The target is a macro domain-containing protein from Bacillota, possibly one domain of a longer chain. Its site comprises an exposed strand, neighbouring loops and flanking helices.

Target sequence: MPADVIVNAANTTLLGGGGVDGAIHQAAGPELLEACRKLNGCKTGEAKITEAYNLTNAKYIIHTVGPVYSGAPTDPILLGSCYQKSLDLALAHGCERIAFPSISTGVYGYPLEEAAVVALSATLEWLERHPDAELTISYCCYKPAEREAYEKAFRQCNLIS

Starting nanobody, numbered sequentially: QVQLQESGGGLVQAGGSLRLSCAASRSIYGDYIVNWYRQPPGMQRELVATINTDDSTNYADSVKGRFTISRDRARNTVYLQMNSLKPEDTGVYYCNAIVFPTPELIIEAYWGQGTQVTVSS

In silico complex, binder last:
Amino acid sequence: MPADVIVNAANTTLLGGGGVDGAIHQAAGPELLEACRKLNGCKTGEAKITEAYNLTNAKYIIHTVGPVYSGAPTDPILLGSCYQKSLDLALAHGCERIAFPSISTGVYGYPLEEAAVVALSATLEWLERHPDAELTISYCCYKPAEREAYEKAFRQCNLIS
Amino acid sequence: QVQLQESGGGLVQAGGSLRLSCAASRSIYGDYIVNWYRQPPGMQRELVATINTDDSTNYADSVKGRFTISRDRARNTVYLQMNSLKPEDTGVYYCNAIVFPTPELIIEAYWGQGTQVTVSS
């Protein structure tokens, strides 16, 4: 999916992992790991930006760290912060197209339907606060279950029929 | 790319009415929400009215009962009918469209350039 910036679901070290993180590092090449080392990690709920290197259809990669799901009331706050901090960085770097994976819903255990609602709610709240932003925000689903969860969340929020 | 153009602003005496229009440059593909915001002089922008994808509406308390948002899908235009205007309604009015193209899981945001509304005593 073409985008100015692709969001990576990273861990706090920023030094790679499995899933989306592993695929992004593999596609971007080894210079990405070198850049990430210089960032000195990233706290849960925060985001940092790098160049996209060998990812030819993006200018930047935004690395964000979602919560390991515990059921605590801070989980949706931290997950929402991932989306909003990533949108902040995209806007600050003049980006118009941003693509998100499903953050925290793999080995971190965030229930898919709840995570999709947090993603959409955080995005809509952010857009309300940023009237000058003209963005295309895509939710890239790699698994059918992720797509089903996002479609359900879009309908629950009255975004589609 | 969709471009939004507001019109219908101007100078009006307190108690008067204005109808703002927000016209899209072409048909909006997919479901969409339209918001009207206003920015009073020297103040932060505030949400005034929303028309949702199912045509349900919401209003700020300060305008409820006086303002009506409506949509003409055939003309790609959203209206804000403003009745019983007060000096405190003075400001720049902006329309904003949040578009959800089907079948994609995408959110697109568009803004107009604004139209001035001035309500004199």

The nanobody's CDR3 loop pairs with the strand: its Leu105, Ile107 and Ala109 form backbone hydrogen bonds with target Tyr139, Ile137 and Leu135. Throughout, changed residues belong to the binder and their contact partners to the target. Each trial modifies the incumbent, the best design so far. All structures and outcomes are computed, without experimental confirmation.

## Trial 1

The changes are p.Pro101Gln, p.Thr102Ile and p.Ile106Arg, in CDR3. Of the original residues, only Ile106 has a steady partner, Ser138. The model estimates that the combination boosts binding, and it becomes the incumbent.

Gln101 grazes Phe154, Ile102 rests against Phe154 and Arg155, and Arg106 meets Thr136. Added nonpolar contact with the helix may help, although no change is isolated.

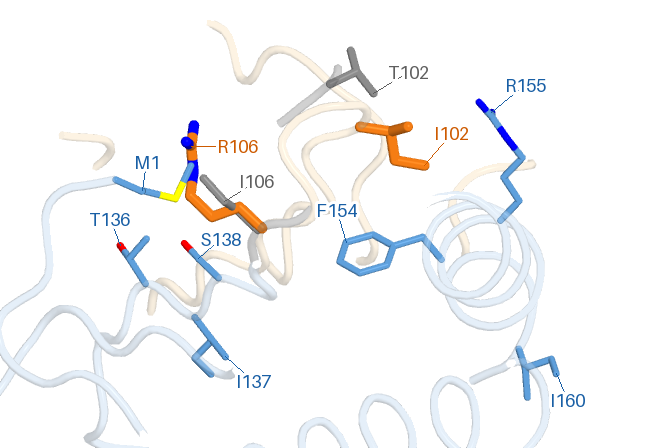
The changes p.Ile106Arg and p.Thr102Ile near target Thr136, Ser138, Phe154 and Arg155, with old side chains gray, new ones orange and target residues blue. In every panel, a dashed line is a polar contact in that particular model; the text counts only contacts that most of the models share.

## Trial 2

In CDR1 and CDR2, p.Ile33Thr and p.Thr50Ser replace residues that skim the target's C-terminal end. Next to the incumbent, the variant is predicted to bind about equally well, and it is set aside.

Thr33 brushes Ser161 and Ser50 has no steady partner, suggesting that these peripheral contacts contribute little.

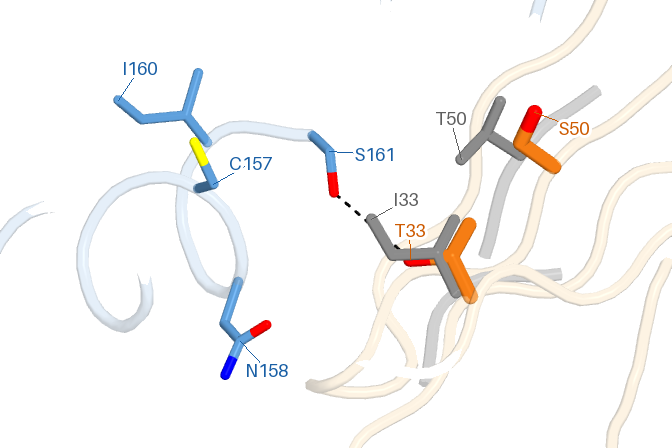
The changes p.Ile33Thr and p.Thr50Ser near target Asn158, Ile160 and Ser161.

## Trial 3

This trial combines p.Asp31Asn, p.Ile33Leu and p.Arg106Glu. Asp31 hydrogen-bonds to Asn158, Ile33 grazes that region, and Arg106 touches Thr136. The resulting binder is expected to engage about as tightly as the incumbent, which stays.

Glu106 gains a salt bridge to target Arg97 and a hydrogen bond to Ser138, and Leu33 meets Leu159. Asn31 lacks the Asn158 bond, so gains and losses may cancel.

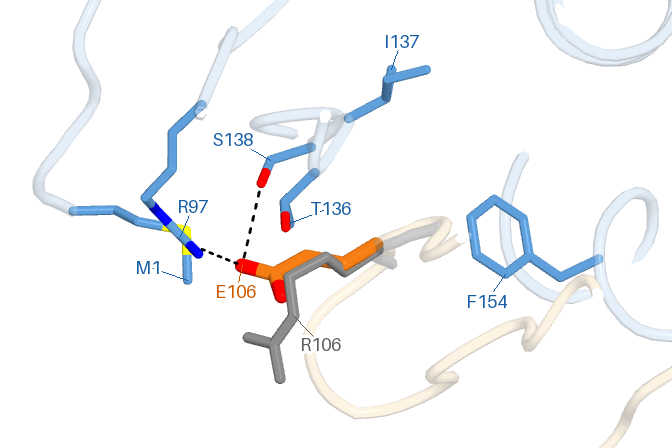
The change p.Arg106Glu near target Arg97, Thr136 and Ser138.

## Trial 4

Next come p.Leu105Pro and p.Glu108Leu. Leu105 sits among Cys141, Arg147, Tyr150, Glu151 and Phe154, while Glu108 skims Leu135 and Thr136. The model reports improved binding, and both changes carry forward.

Pro105 keeps the Tyr139 backbone bond but leaves Arg147 and Glu151. Leu108 lies against Thr136, whose methyl group may suit leucine better than a carboxylate.

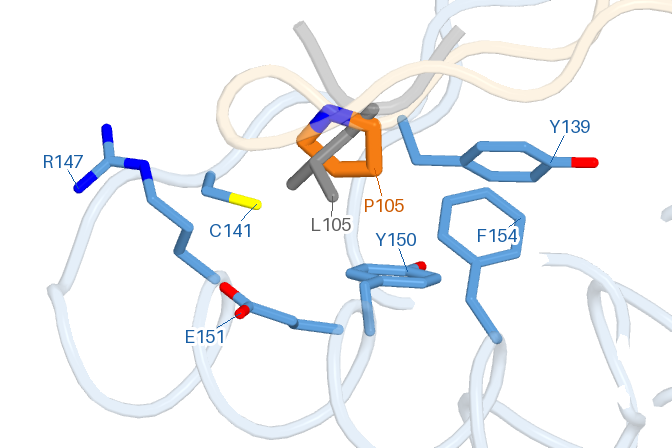
The change p.Leu105Pro near target Tyr139, Tyr150 and Phe154.

## Trial 5

The reversion p.Pro105Leu accompanies p.Tyr110Gly. Pro105 contacts Tyr139, Cys141, Tyr150 and Phe154, whereas Tyr110 scarcely reaches Glu134. By the model's estimate, the pair strengthens binding, so it is adopted.

Leu105 recovers Arg147 and Glu151, Gly110 brushes Pro131 and Ala133, and binder Asn96 gains a hydrogen bond to the Pro131 backbone. Leucine may fill its pocket better, or removing tyrosine may let the binder settle against the loop.

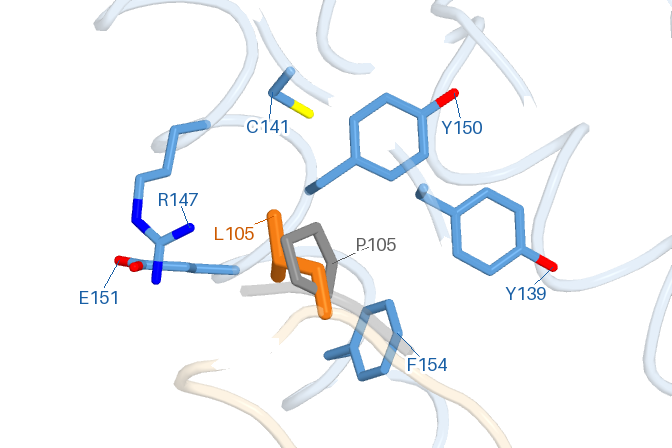
The change p.Pro105Leu near target Arg147, Tyr150 and Glu151.

## Trial 6

The changes are p.Asn96Thr, p.Leu105Ile and p.Ile107Arg. Asn96 bonds to Pro131, Leu105 fills its pocket, and Ile107 lies against Tyr139 and Phe154. Compared with the incumbent, the variant is predicted to bind far worse and is discarded.

The pose shifts: Ile105 now pairs with Ile137, Arg107 reaches Leu127 and Pro131, and Thr96 loses contact. A charge at a hydrophobic position plausibly pushes the strand out of register.

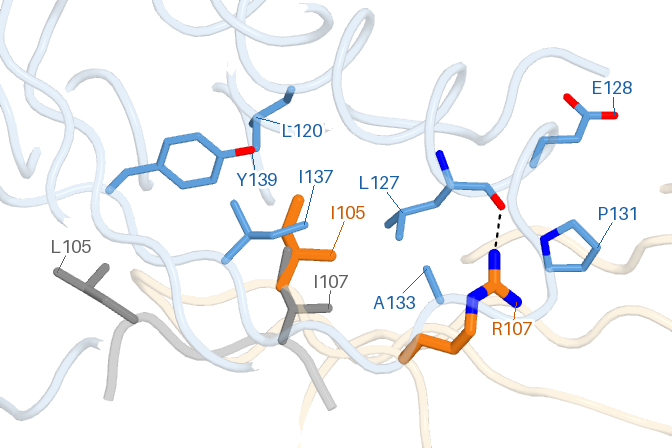
The changes p.Leu105Ile and p.Ile107Arg near target Leu127, Pro131 and Ile137, with the old binder overlaid on the new pose.

## Trial 7

Here p.Leu105Ile joins p.Gly110Ser, altering the pocket leucine and the glycine beside target Pro131. This binder is expected to engage less tightly than the incumbent and is dropped.

Ile105 retains the Tyr139 bond but loses Cys141 and Glu151. Ser110 grazes Glu134, and binder Asn96 loses its Pro131 bond. Either isoleucine's branching near the backbone or the added side chain at 110 could be responsible.

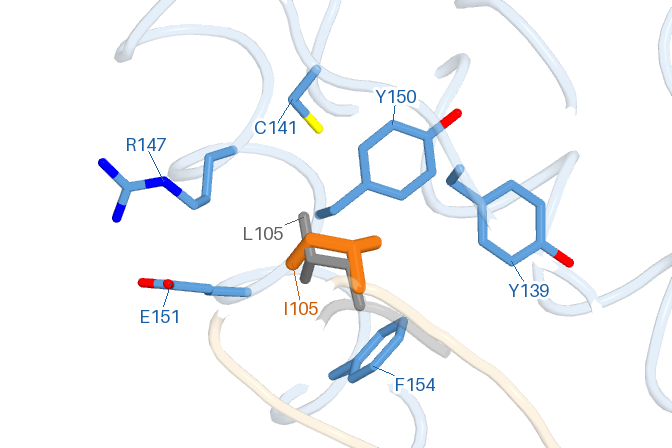
The change p.Leu105Ile near target Tyr139, Cys141 and Glu151.

## Trial 8

This trial introduces p.Thr57Ile and p.Pro103Glu. Thr57, in CDR2, has no steady partner, while the Pro103 backbone bonds to Arg147. The calculation indicates improved binding, and the variant becomes the incumbent.

Ile57 stays off the target and Glu103 keeps the same bond. The contacts do not explain the gain, though glutamate might benefit from the arginine's positive charge.

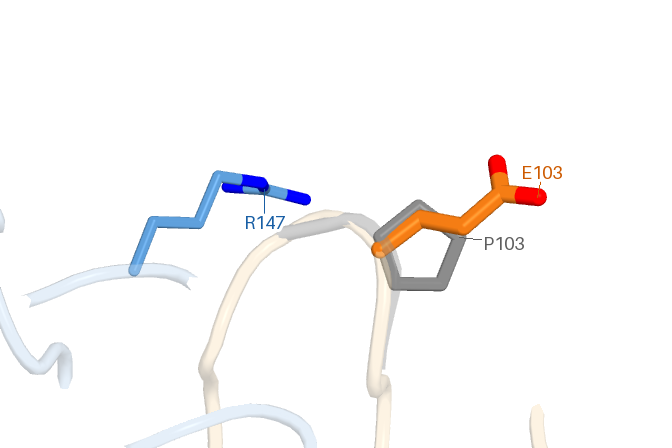
The change p.Pro103Glu beside target Arg147.

## Trial 9

The changes are p.Ile33Leu and p.Gly110Arg. Ile33 now rests on Ser161, and Gly110 skims Pro131, Ala133 and Glu134. The model estimates that they diminish binding, so neither is kept.

Arg110 hydrogen-bonds to Thr136 and the Leu135 backbone, but Leu33 loses contact. Binder Asn96 also releases Pro131, and binder Arg45 loses a salt bridge to Asp132. The new bonds apparently fail to repay these losses.

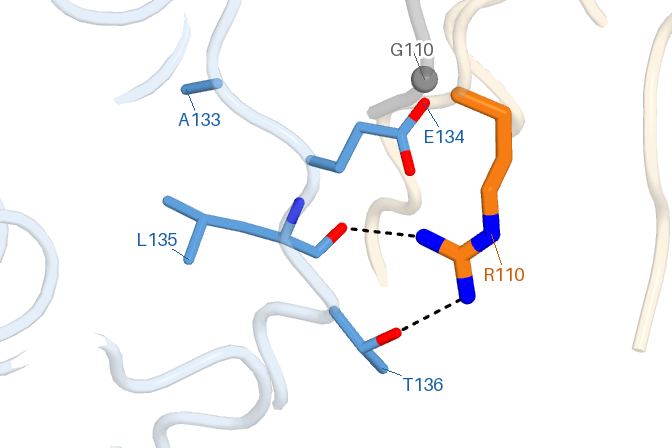
The change p.Gly110Arg near target Leu135 and Thr136.

## Trial 10

With p.Asp31Leu and p.Arg106His, the binder exchanges an aspartate grazing Asn158 and an arginine now touching Ser138. Next to the incumbent, which stays, predicted binding is far worse.

His106 hydrogen-bonds to Ser138, Leu31 finds no partner, and binder Gln1 and Asn96 lose their bonds to the target. Exposed leucine may be costly, but the contacts hardly explain so large a drop.

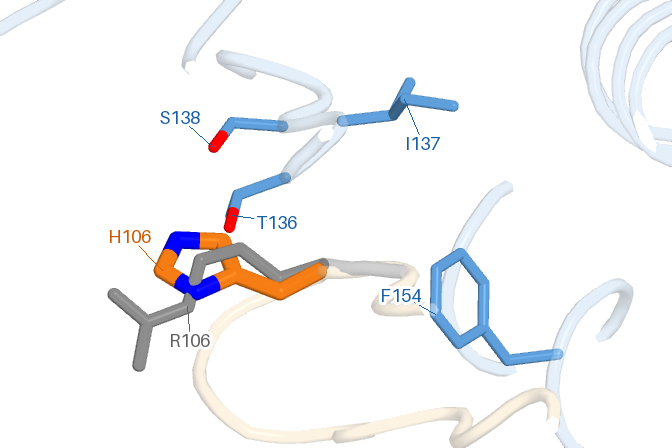
The change p.Arg106His near target Thr136 and Ser138.

## Trial 11

Next are p.Phe100Asp and p.Glu103Lys. Phe100 nestles against Leu124, Phe154 and Asn158, and the Glu103 backbone bonds to Arg147. This binder is expected to engage far less tightly than the incumbent and is rejected.

In a shifted pose, Asp100 forms a salt bridge with Arg147 and Lys103 pairs with the Cys141 backbone. Losing the aromatic ring probably hurts, and the charge reversal may contribute.

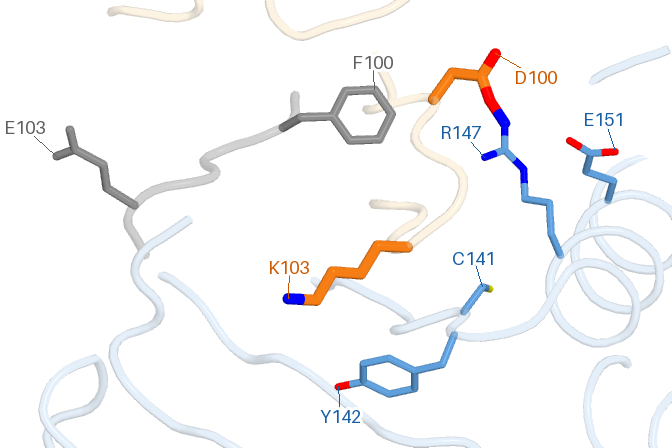
The changes p.Phe100Asp and p.Glu103Lys near target Cys141 and Arg147, with the old binder overlaid on the new pose.

## Trial 12

The pair p.Asn96Asp and p.Leu105Ile replaces the asparagine bonded to Pro131 and the pocket leucine. The model reports severely impaired binding, and the incumbent stands.

No reliable pose emerges, so any explanation is tentative. Aspartate lacks the amide needed to donate a hydrogen bond to a backbone carbonyl, which could compound a poorer isoleucine fit.

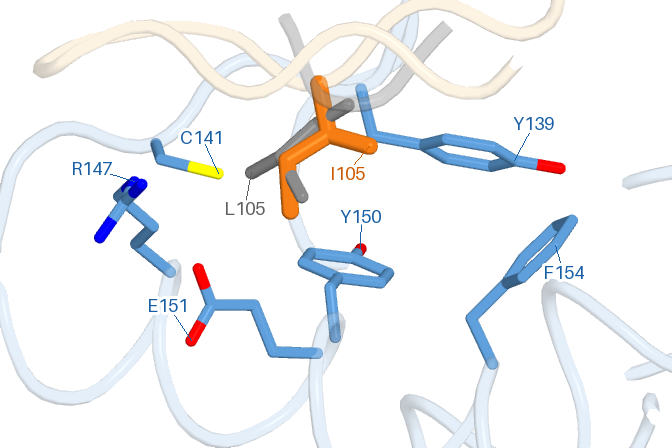
The change p.Leu105Ile with target Tyr139, Tyr150 and Phe154.

## Trial 13

The changes are p.Gln101Phe and p.Leu108Tyr. Gln101 brushes Phe154, and Leu108 lies on Thr136. The model estimates that they sharply weaken binding, so both are dropped.

Phe101 still only grazes Phe154, while Tyr108 leaves Thr136 to hydrogen-bond with Glu134. Binder Arg45 loses its salt bridge. The extra bulk may disturb the fit along the target loop.

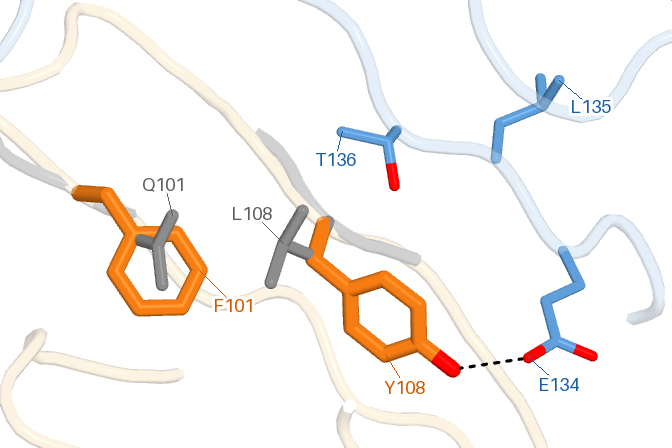
The changes p.Leu108Tyr and p.Gln101Phe with target Glu134, Leu135 and Thr136.

## Trial 14

Here p.Ile102Pro and p.Arg106Ile replace residues touching Phe154 and Ser138, respectively. Relative to the incumbent, the variant is predicted to bind worse and is set aside.

Both contacts persist and Pro102 adds Arg155, but CDR1 and CDR2 lose contacts with target Asn158 and Ser161. Proline's rigidity may alter how the binder sits.

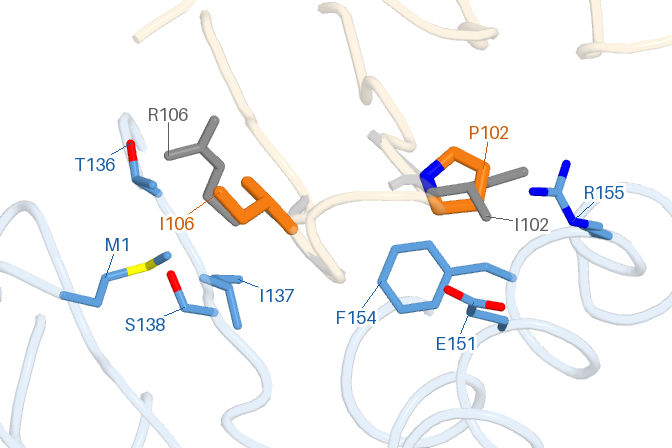
The changes p.Arg106Ile and p.Ile102Pro near target Ser138, Phe154 and Arg155.

## Trial 15

This trial combines p.Ile33Val, p.Ile107Leu and p.Ala109Asn. Ile33 touches Ser161, while Ile107 and Ala109 pair with Ile137 and Leu135. The binder is expected to engage much less tightly than the incumbent, which remains.

Val33 loses contact, Leu107 additionally reaches Leu120 and Thr123, and Asn109 touches Leu127 while bonding to the Ala133 and Leu135 backbones. Despite the added contacts, a polar amide beside Leu127 or altered branching at 107 may fit poorly.

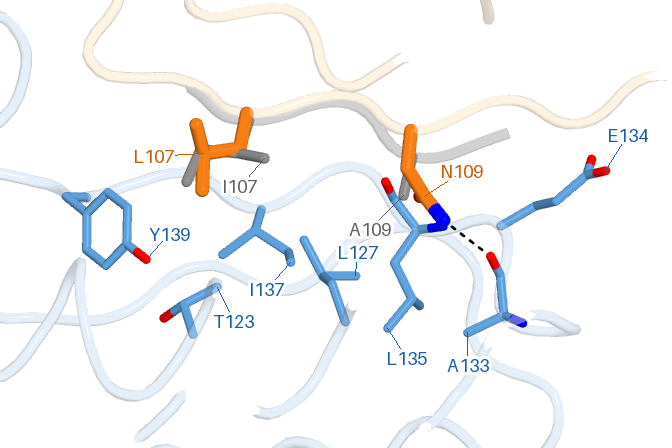
The changes p.Ile107Leu and p.Ala109Asn near target Thr123, Leu127 and Leu135.

## Trial 16

The changes p.Ile33Glu and p.Phe100Ile replace the isoleucine on Ser161 and the ring against Leu124, Phe154 and Asn158. The calculation indicates impaired binding, so neither carries forward.

Glu33 has no steady partner, and Ile100 retains only Phe154. Isoleucine is probably too small to span this patch.

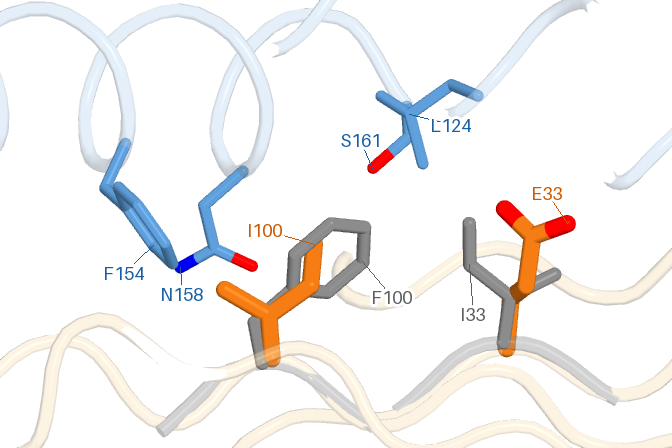
The changes p.Phe100Ile and p.Ile33Glu near target Leu124, Phe154 and Ser161.

## The resulting design

The best design comes from trial 8 and is predicted to bind far better than the start, with a confidently modelled interface. It carries p.Thr57Ile, p.Pro101Gln, p.Thr102Ile, p.Pro103Glu, p.Ile106Arg, p.Glu108Leu and p.Tyr110Gly.

Final sequence: QVQLQESGGGLVQAGGSLRLSCAASRSIYGDYIVNWYRQPPGMQRELVATINTDDSINYADSVKGRFTISRDRARNTVYLQMNSLKPEDTGVYYCNAIVFQIEELRILAGWGQGTQVTVSS

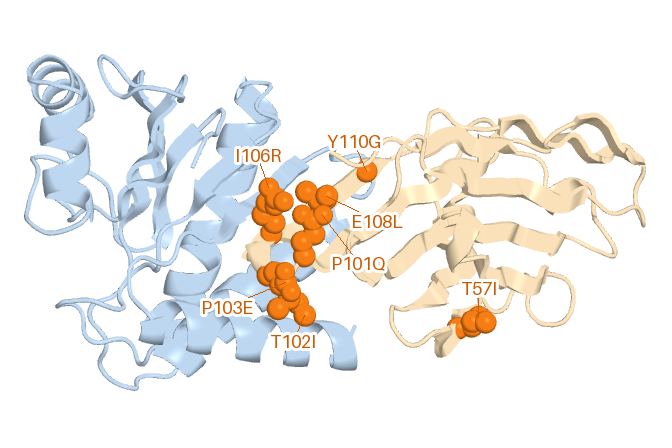
The final complex, with the target pale blue, the binder pale orange and side chains that differ from the start as orange spheres.

The predictions favor a CDR3 that pairs with target Leu135, Ile137 and Tyr139 while presenting nonpolar side chains to the helices around Phe154. On the binder, that means an aromatic ring at 100, leucine at 105, isoleucine at 102 and 107, and a small residue at 109. They also favor Leu108 against target Thr136, Glu103 near target Arg147, and Asn96 and Gly110 beside target Pro131.

Because the changes come in groups, these individual preferences remain inferences. The predictions argue against charge at binder positions 96, 100 or 107, isoleucine at 105, added bulk at 108 to 110, and new hydrogen bonds gained at the expense of the existing fit.